# Substitutions in a minibinder against a Roadblock/LAMTOR2 domain

A tyrosine projects from a helix of the target, a bacterial Roadblock/LAMTOR2 domain-containing protein. That helix, with neighbouring strands and loops, formed the largely hydrophobic site for a 91-residue minibinder. All structures and binding effects described here were computed, and none was measured experimentally.

Target sequence: MDTLASSLAMTSDSPMLSQKRYQKILKRYLNVVNAVSLLNEQGQLILNQGFSNETTLSIVAGTLIYALERISLELTWQGDRIWLGSDLVLFRWKSDRYLYLQTQIPFKTRVDELLDFLKS

Starting binder: DKDDEEFDKFFEKYKKKFKKLLEKLEDAAGKDSKETVKLFQELQKVAIKIIKYIKHQLAKGDKEKARKALDVLLEMVAAANKVLQSLDKNQ

Here is the predicted structure of the unmutated complex.
Amino acid sequence: MDTLASSLAMTSDSPMLSQKRYQKILKRYLNVVNAVSLLNEQGQLILNQGFSNETTLSIVAGTLIYALERISLELTWQGDRIWLGSDLVLFRWKSDRYLYLQTQIPFKTRVDELLDFLKS
Amino acid sequence: DKDDEEFDKFFEKYKKKFKKLLEKLEDAAGKDSKETVKLFQELQKVAIKIIKYIKHQLAKGDKEKARKALDVLLEMVAAANKVLQSLDKNQ
């Protein structure tokens, strides 16, 4: 997760925090996440940490991205994220960047806080 | 409306196909890696059909039918992801 926190911090657009401070905050939140992947708007995998089968990952997450890019946001995809149960979330971080995260129950609330921090 | 009936039958067809594919996926997972990937690919094709149905219902303004189909799609993806999780845990 340290490499992932560094990569996300480099991708972040947060001019009010130092890169090192931003990375430290990300590492604190990412410690409770089992797996994280970063995908583009076409469902292509950019970065993966924790998912062991990248082919099935791209199929599952890419299908959700395909849906999100084509369906009105009025249907509960208002805002930026879709929770599948309590342990899996797809997050539209930027117009062209998605995070697909698997978390341990009961860390859903803490993951939502991470995603809110990333959006800020 | 005949068009509505045809699209509803289309949706019920792919909802049934999704459930059958999930049963096959749960049986194949951890036993046959080629079959597992093939079944994920077939599930994706079904999901794309459901997405097309959702887009059709949204274009007609039928948010209720679009919502119900979206719930099925999300259930489908969640179930497929649990199989992915089981592969990761088996390491």
């Amino acid at each position: 997760m340290d490499t992932l926190a560094s990569s996300l911090a480099m991708t972040s657009d947060s001019p009010m925090l130092s890169q090192k401070r931003y990375q430290k905050i990300l590492k604190r939140y990412l410690n409770v996440v089992n797996a994280v992947s970063l995908l583009n708007e076409q469902g292509q995998l950019i970065l993966n940490q924790g998912f062991s089968n990248e082919t099935t990952l791209s199929i599952v997450a890419g299908t959700l991205i395909y849906a999100l890019e084509r369906i009105s946001l009025e249907l509960t995809w208002q805002g930026d994220r879709i929770w599948l149960g309590s342990d899996l979330v797809l997050f539209r971080w930027k117009s062209d960047r998605y995070l697909y995260l698997q978390t341990q129950i009961p860390f859903k609330t803490r993951v939502d806080e991470l995603l809110d921090f990333l959006k800020s | 409306d005949k068009d509505d009936e045809e699209f509803d039958k289309f949706f019920e067809k792919y909802k049934k196909k999704f459930k059958k594919l999930l049963e096959k996926l749960e049986d194949a997972a951890g036993k046959d890696s080629k079959e597992t990937v093939k079944l994920f690919q077939e599930l994706q094709k079904v999901a794309i059909k459901i997405i097309k149905y959702i887009k059709h219902q949204l274009a007609k303004g039928d948010k209720e039918k679009a919502r119900k189909a979206l719930d099925v799609l999300l259930e489908m993806v969640a179930a497929a992801n649990k199989v992915l999780q089981s592969l990761d845990k088996n390491q």

The binder's second helix lay along the target helix from Thr55 to Ile71, passing that tyrosine, Tyr66. Its third helix reached the target's strands and the loop around Ser52. Each step was compared with the parent sequence, the best design up to that point.

## Step 1: Positions 28, 55 and 84

Changing alanine 28 to valine, lysine 55 to methionine and leucine 84 to phenylalanine was predicted to be strongly beneficial. Binder Phe84 kept leucine's contacts with target Thr56 and Leu57 and added Phe51 and Val60, suggesting that the ring filled this hydrophobic patch better. Binder Met55 still lay against target Arg70, and position 28 made no lasting contact. All three substitutions were carried forward.

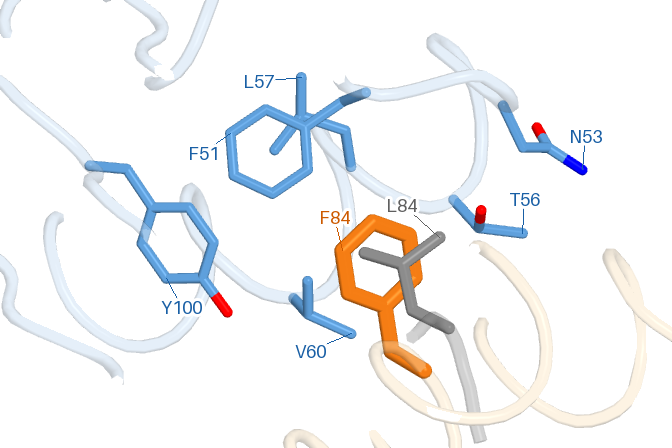
Leucine 84 (gray) to phenylalanine (orange), with target residues including Phe51, Leu57 and Val60 in blue. These views use one predicted model apiece and draw its polar contacts as dashes; a bond that most other predictions lack is treated as absent in the text.

## Step 2: Positions 37, 48, 51 and 91

Valine 37 to arginine, isoleucine 48 to leucine, isoleucine 51 to valine and glutamine 91 to isoleucine were together predicted to be strongly deleterious. The first three positions had rested on target Thr55, Tyr66 and Ala67. The variant could not be placed reliably, leaving the cause unresolved.

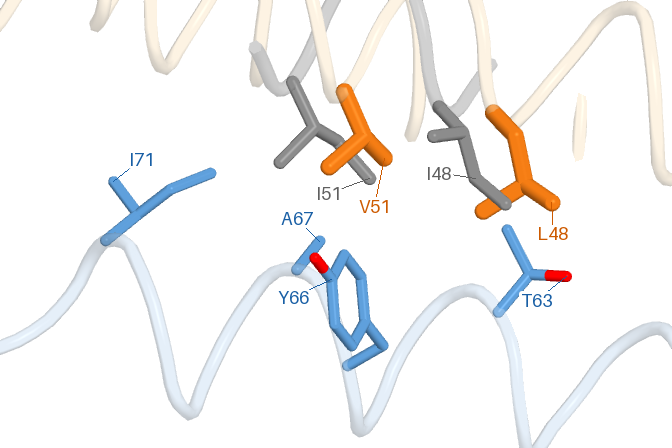
Isoleucine 51 to valine and isoleucine 48 to leucine, beside target Tyr66 and Ala67.

## Step 3: Positions 37, 55 and 85

The prediction for valine 37 to alanine, methionine 55 to tryptophan and glutamine 85 to phenylalanine was strongly deleterious. No dependable complex emerged. Phenylalanine could not have kept binder Gln85's hydrogen bond to target Asp87, and tryptophan may have crowded target Arg70.

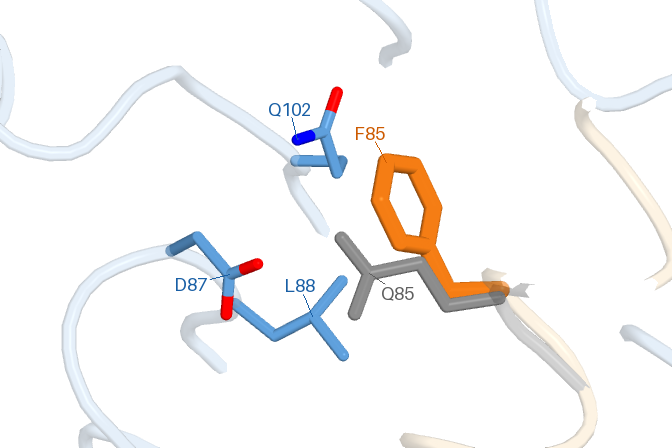
Glutamine 85 to phenylalanine, near target Asp87, Leu88 and Gln102.

## Step 4: Positions 51, 74 and 88

Combining isoleucine 51 to glycine, leucine 74 to alanine and aspartate 88 to glutamate was predicted to be strongly deleterious, and the binding mode became uncertain. The two truncations probably removed packing against target Tyr66, Ala67 and Trp77, while the longer glutamate may have disturbed hydrogen bonds to the target's Ser52 loop.

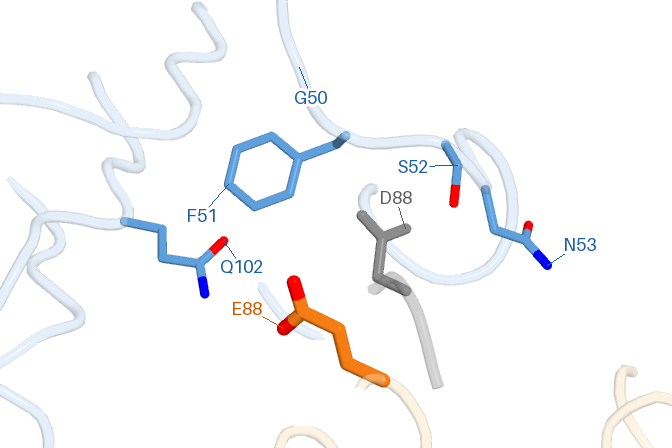
Aspartate 88 to glutamate, overlaid on the parent's pose near target Ser52 and Asn53.

## Step 5: Positions 37, 74 and 80

Valine 37 to isoleucine, leucine 74 to tyrosine and alanine 80 to methionine were predicted to be beneficial, and entered the parent sequence. Binder Tyr74 kept contact with target Trp77, added Ile82 and Leu84, and hydrogen-bonded to the Trp83 backbone. Binder Met80 newly reached target Val60, while position 37 stayed on Thr55. Either new set of contacts could explain the gain.

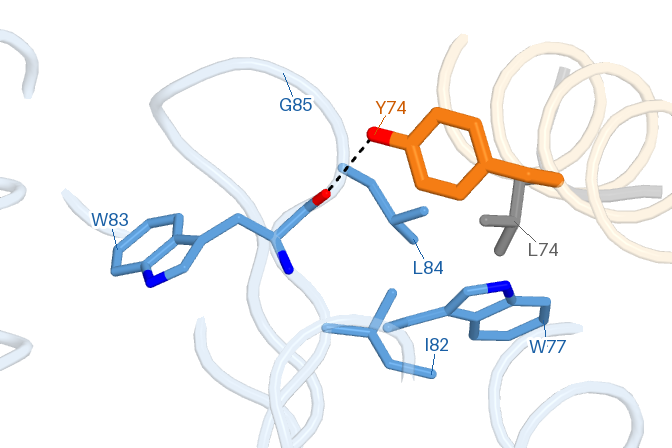
Leucine 74 to tyrosine, with target Trp77, Ile82, Trp83 and Leu84.

## Step 6: Positions 40, 41, 51 and 58

Together, phenylalanine 40 to tyrosine, glutamine 41 to histidine, isoleucine 51 to arginine and leucine 58 to arginine were predicted to be strongly deleterious. No reliable arrangement was found. The arginines replaced residues facing target Tyr66, Ala67, Ile71 and Leu75, where burying charge would plausibly be costly.

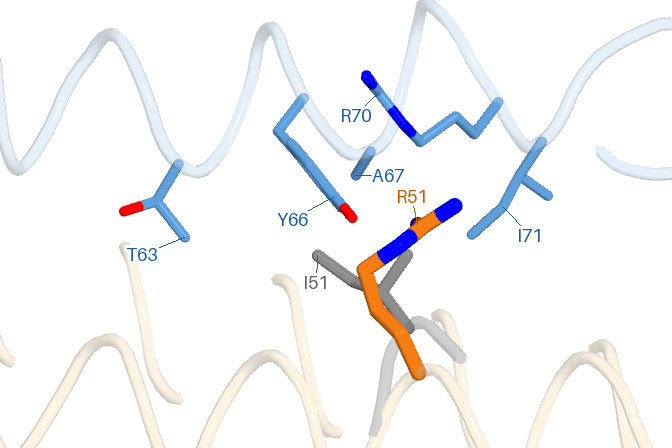
Isoleucine 51 to arginine, overlaid on the parent's pose near target Tyr66, Arg70 and Ile71.

## Step 7: Positions 51, 54, 77 and 78

Changing isoleucine 51 to threonine, isoleucine 54 to valine, valine 77 to leucine and alanine 78 to leucine was predicted to be beneficial. Binder Leu77 reached target Thr63 as well as Leu64, and binder Leu78 packed against target Leu84, which alanine had only grazed. Position 51 added target Arg70, position 54 lost target Ile71, and binder Tyr74 gained a hydrogen bond to the target's Gly85 backbone. Fuller packing by the third helix may have outweighed the losses. All four substitutions were kept.

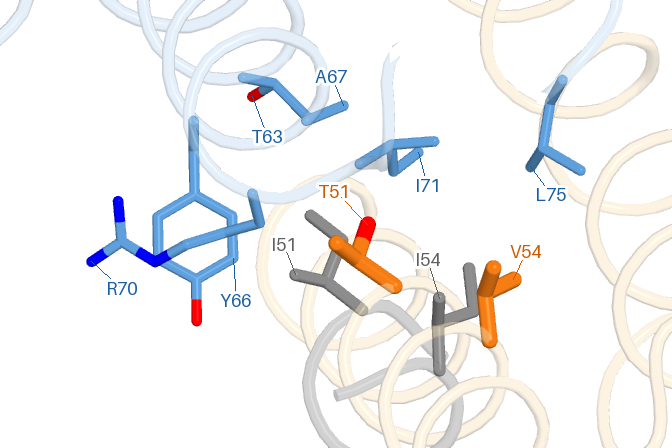
Isoleucine 51 to threonine and isoleucine 54 to valine, facing target Tyr66, Arg70 and Ile71.

## Step 8: Positions 67, 70 and 73

Arginine 67 to tyrosine, leucine 70 to phenylalanine and leucine 73 to asparagine were predicted to be deleterious. Binder Phe70 touched target Thr76 as well as Ile71, but binder Tyr74 lost its bond to target Gly85. Asparagine, a poor helix former, may also have unsettled the third helix.

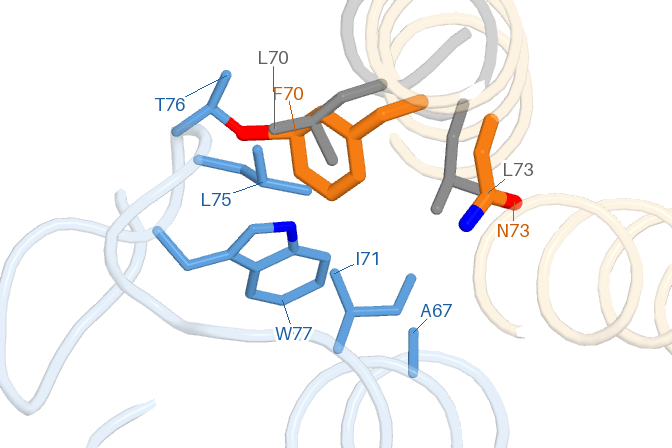
Leucine 70 to phenylalanine and leucine 73 to asparagine, near target Ala67, Ile71 and Thr76.

## Step 9: Positions 70, 71 and 81

The net effect of leucine 70 to serine, aspartate 71 to lysine and asparagine 81 to valine was predicted to be neutral, so the parent sequence stood. Binder position 81 traded a hydrogen bond to target Tyr100 for packing against Leu64 and Leu88, perhaps an even exchange.

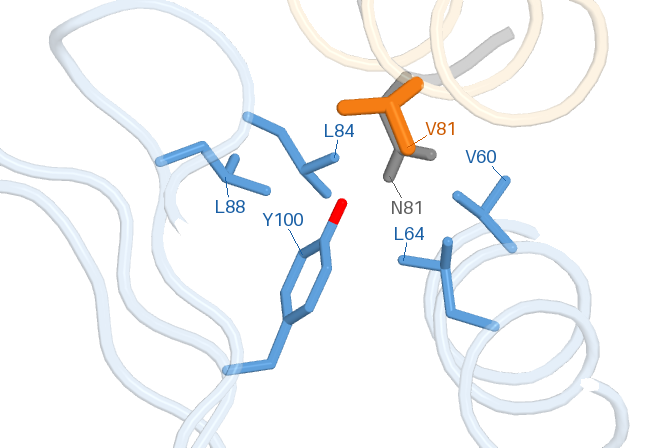
Asparagine 81 to valine, among target Leu64, Leu84, Leu88 and Tyr100.

## Step 10: Positions 30, 33 and 70

Glycine 30 to lysine, serine 33 to proline and leucine 70 to serine were predicted to be neutral and were not retained. The first two lay outside the interface. Binder Ser70 gave up packing against target Ile71, suggesting that this contact contributed little.

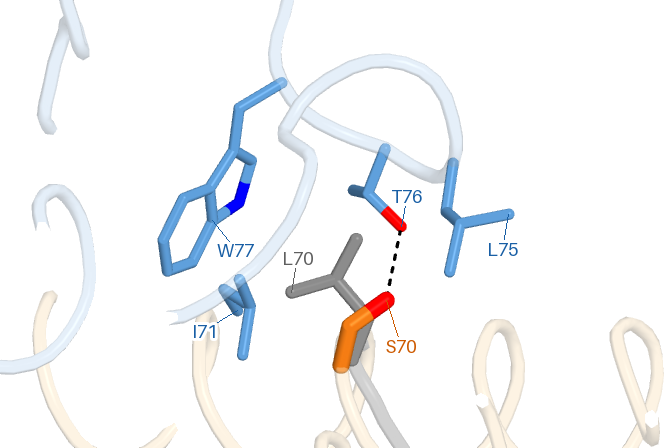
Leucine 70 to serine, near target Ile71, Leu75 and Trp77.

## Step 11: Positions 74, 77, 88 and 91

Introducing tyrosine 74 to tryptophan, leucine 77 to glutamine, aspartate 88 to glycine and glutamine 91 to histidine was predicted to be deleterious. Binder position 74 lost its hydrogen bonds to the target backbone at Trp83 and Gly85, and position 88 lost those at Ser52 and Asn53. A new bond from binder Gln77 to the target's Val60 backbone apparently did not compensate.

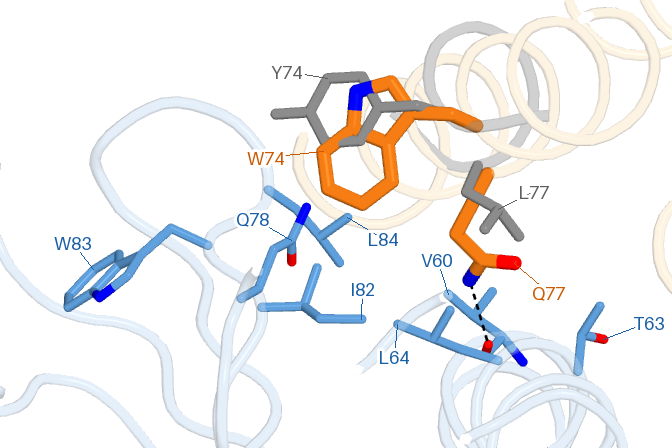
Tyrosine 74 to tryptophan and leucine 77 to glutamine, with target Val60, Leu64, Trp83 and Leu84.

## Step 12: Positions 40, 48 and 89

For phenylalanine 40 to asparagine, isoleucine 48 to serine and lysine 89 to asparagine, the predicted effect was strongly deleterious. The complex could not be modelled with confidence. Small polar side chains probably failed to replace the second helix's packing against target Thr56, Ile59, Val60 and Tyr66.

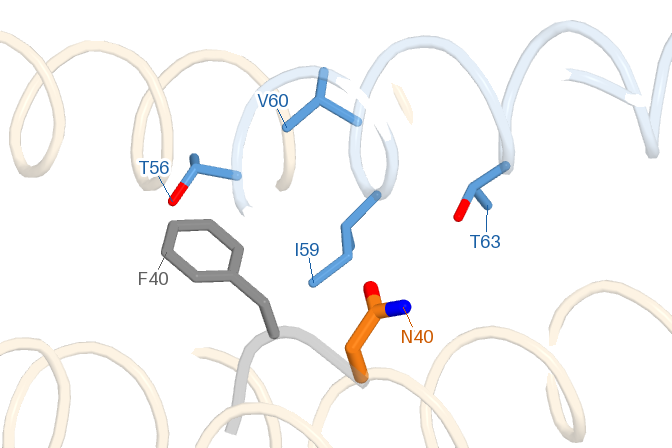
Phenylalanine 40 to asparagine, opposite target Thr56, Ile59 and Val60.

## Step 13: Positions 58, 63 and 77

Leucine 58 to tyrosine, lysine 63 to histidine and leucine 77 to methionine were predicted to be neutral, leaving the parent sequence unchanged. Binder Tyr58 still met target Leu75, and the binder's flexible, nonpolar Met77 covered target Thr63 and Leu64 as leucine had.

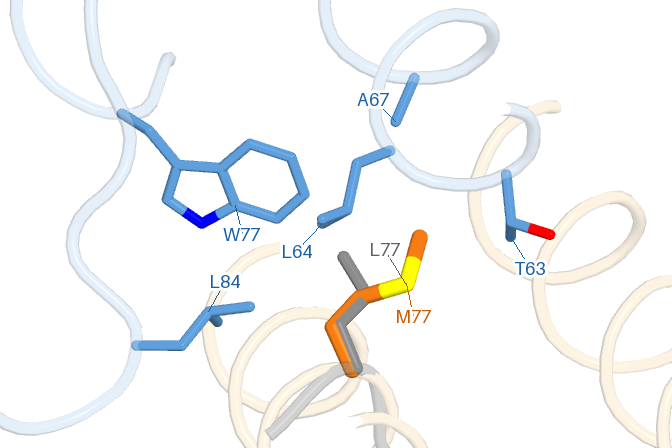
Leucine 77 to methionine, against target Thr63 and Leu64.

## Step 14: Positions 47, 73, 88 and 89

Alanine 47 to tyrosine, leucine 73 to lysine, aspartate 88 to tyrosine and lysine 89 to arginine were jointly predicted to be strongly deleterious. Without a trustworthy complex, the reasons remained conjectural. Binder Tyr47 may have crowded target Thr63, and replacing binder Asp88 removed the carboxylate that had engaged the target's Ser52 loop.

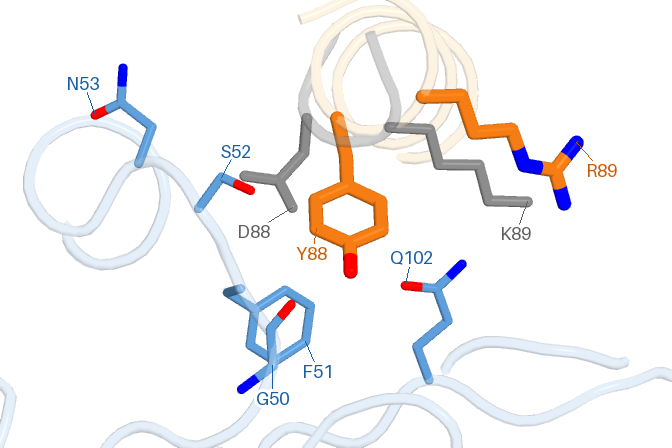
Aspartate 88 to tyrosine and lysine 89 to arginine, overlaid on the parent's pose near target Ser52, Asn53 and Gln102.

## Step 15: Positions 51, 80 and 85

Changing threonine 51 to valine, methionine 80 to leucine and glutamine 85 to isoleucine was predicted to be neutral. The first two substitutions roughly preserved size and kept the same partners. Binder Ile85 added a contact with target Gln102 without evident advantage, and the variant was set aside.

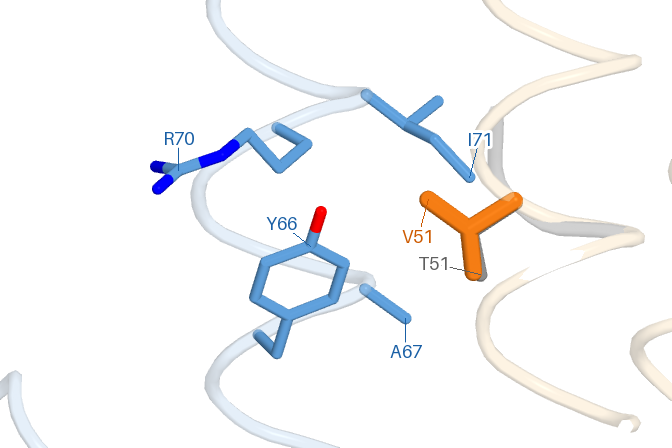
Threonine 51 to valine, with target Tyr66, Ala67, Arg70 and Ile71.

## Step 16: Positions 40, 44 and 74

Phenylalanine 40 to leucine, glutamine 44 to arginine and tyrosine 74 to leucine were predicted to be deleterious. Binder positions 40 and 44 kept their partners, including the hydrogen bond to target Thr63. Binder Leu74, however, made no lasting contact, so losing tyrosine's hold on the target strand seemed the likeliest cause.

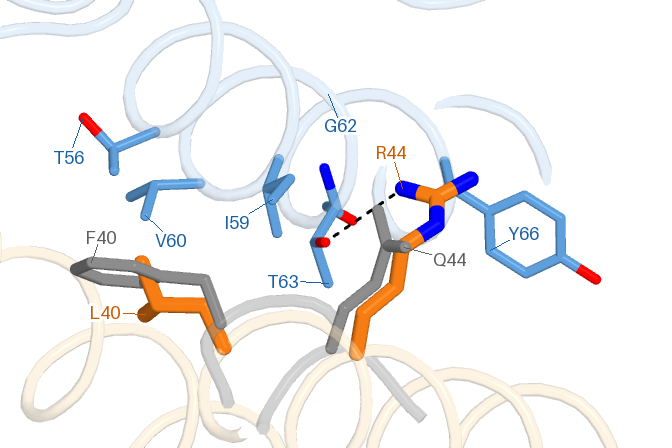
Glutamine 44 to arginine and phenylalanine 40 to leucine, along target Ile59, Val60 and Thr63.

## Step 17: Positions 41, 63, 77 and 84

The combination of glutamine 41 to methionine, lysine 63 to arginine, leucine 77 to phenylalanine and phenylalanine 84 to tyrosine was predicted to be strongly deleterious. Binder Phe77 widened its contacts and binder Tyr84 hydrogen-bonded to the target's Ser52 backbone. Yet positions 80 and 84 both lost target Val60, and binder Asp88 lost its bond to target Asn53. The added bulk may have shifted the third helix.

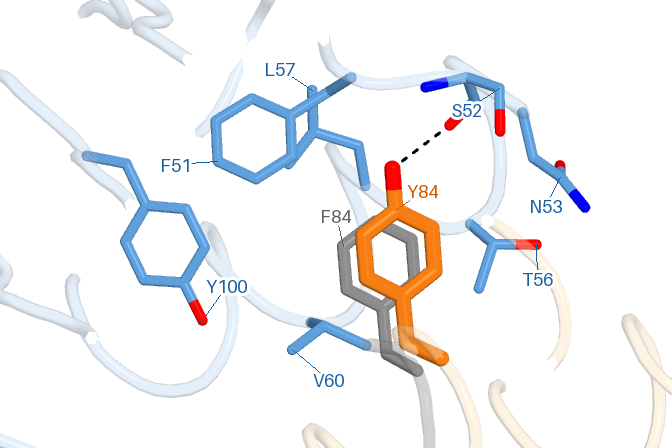
Phenylalanine 84 to tyrosine, among target Phe51, Ser52, Leu57 and Val60.

## Step 18: Positions 48, 55 and 70

Isoleucine 48 to valine, methionine 55 to leucine and leucine 70 to glutamine were predicted to be neutral and were not adopted. The two conservative substitutions preserved packing against target Tyr66 and Arg70, while binder position 70 exchanged target Ile71 for Leu75 and Trp77.

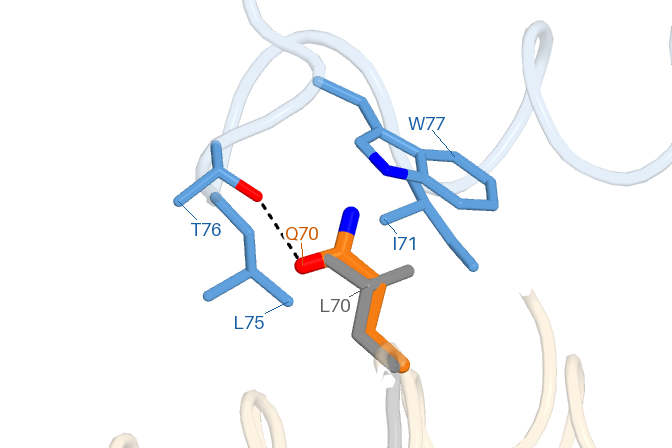
Leucine 70 to glutamine, near target Ile71, Leu75 and Trp77.

## Step 19: Positions 52, 63 and 84

Changing lysine 52 to glutamine, lysine 63 to histidine and phenylalanine 84 to leucine was predicted to be deleterious. Binder Leu84 kept target Thr56, Leu57 and Val60 but lost Phe51. The other two positions hardly met the target, so this result, like step 1, suggested that the aromatic pairing mattered.

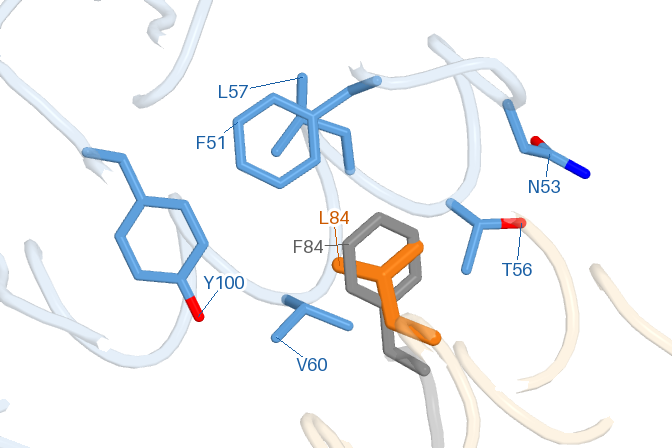
Phenylalanine 84 to leucine, beside target Phe51, Leu57 and Val60.

## The resulting design

The best design arose in step 7 and combined the substitutions of steps 1, 5 and 7. It was predicted to be far better than the starting binder, with a confidently modelled interface.

Final binder: DKDDEEFDKFFEKYKKKFKKLLEKLEDVAGKDSKETIKLFQELQKVAIKITKYVMHQLAKGDKEKARKALDVLYEMLLAMNKVFQSLDKNQ

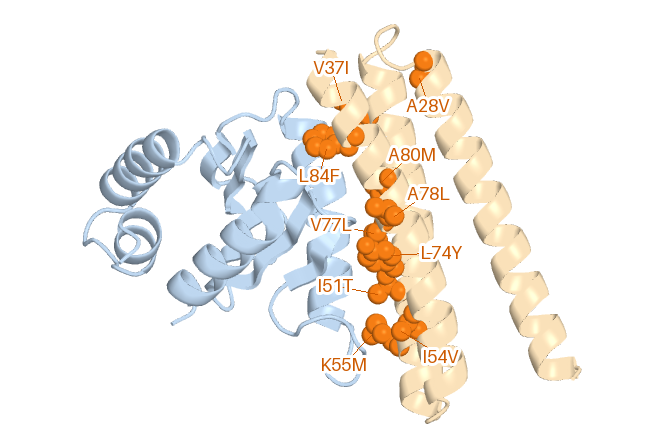
The final complex, with the target pale blue, the binder pale orange and the substituted side chains as orange spheres.

## What the target asked of a binder

Because substitutions came in groups, preferences at single positions remained inferences. On the binder's third helix, the predictions favored phenylalanine at 84 against target Phe51, tyrosine at 74 bonding to the target backbone at Trp83 and Gly85, and aspartate at 88 against the target's Ser52 loop. They also favored leucine or methionine at 77 and 80 and leucine at 78, covering target Val60, Leu64 and Leu84.

On the second helix, they favored hydrophobic residues at 40 and 48, a hydrogen-bonding partner for target Thr63 at 44, and a compact branched residue, threonine or valine, at 51. Binder position 70, on the third helix, tolerated polar replacements.

The predictions disfavored combinations that put charge against the target's hydrophobic helix face, made binder positions 40 and 48 small and polar, removed the hydrogen bonds of 74 and 88, or enlarged 77 and 84 to phenylalanine and tyrosine.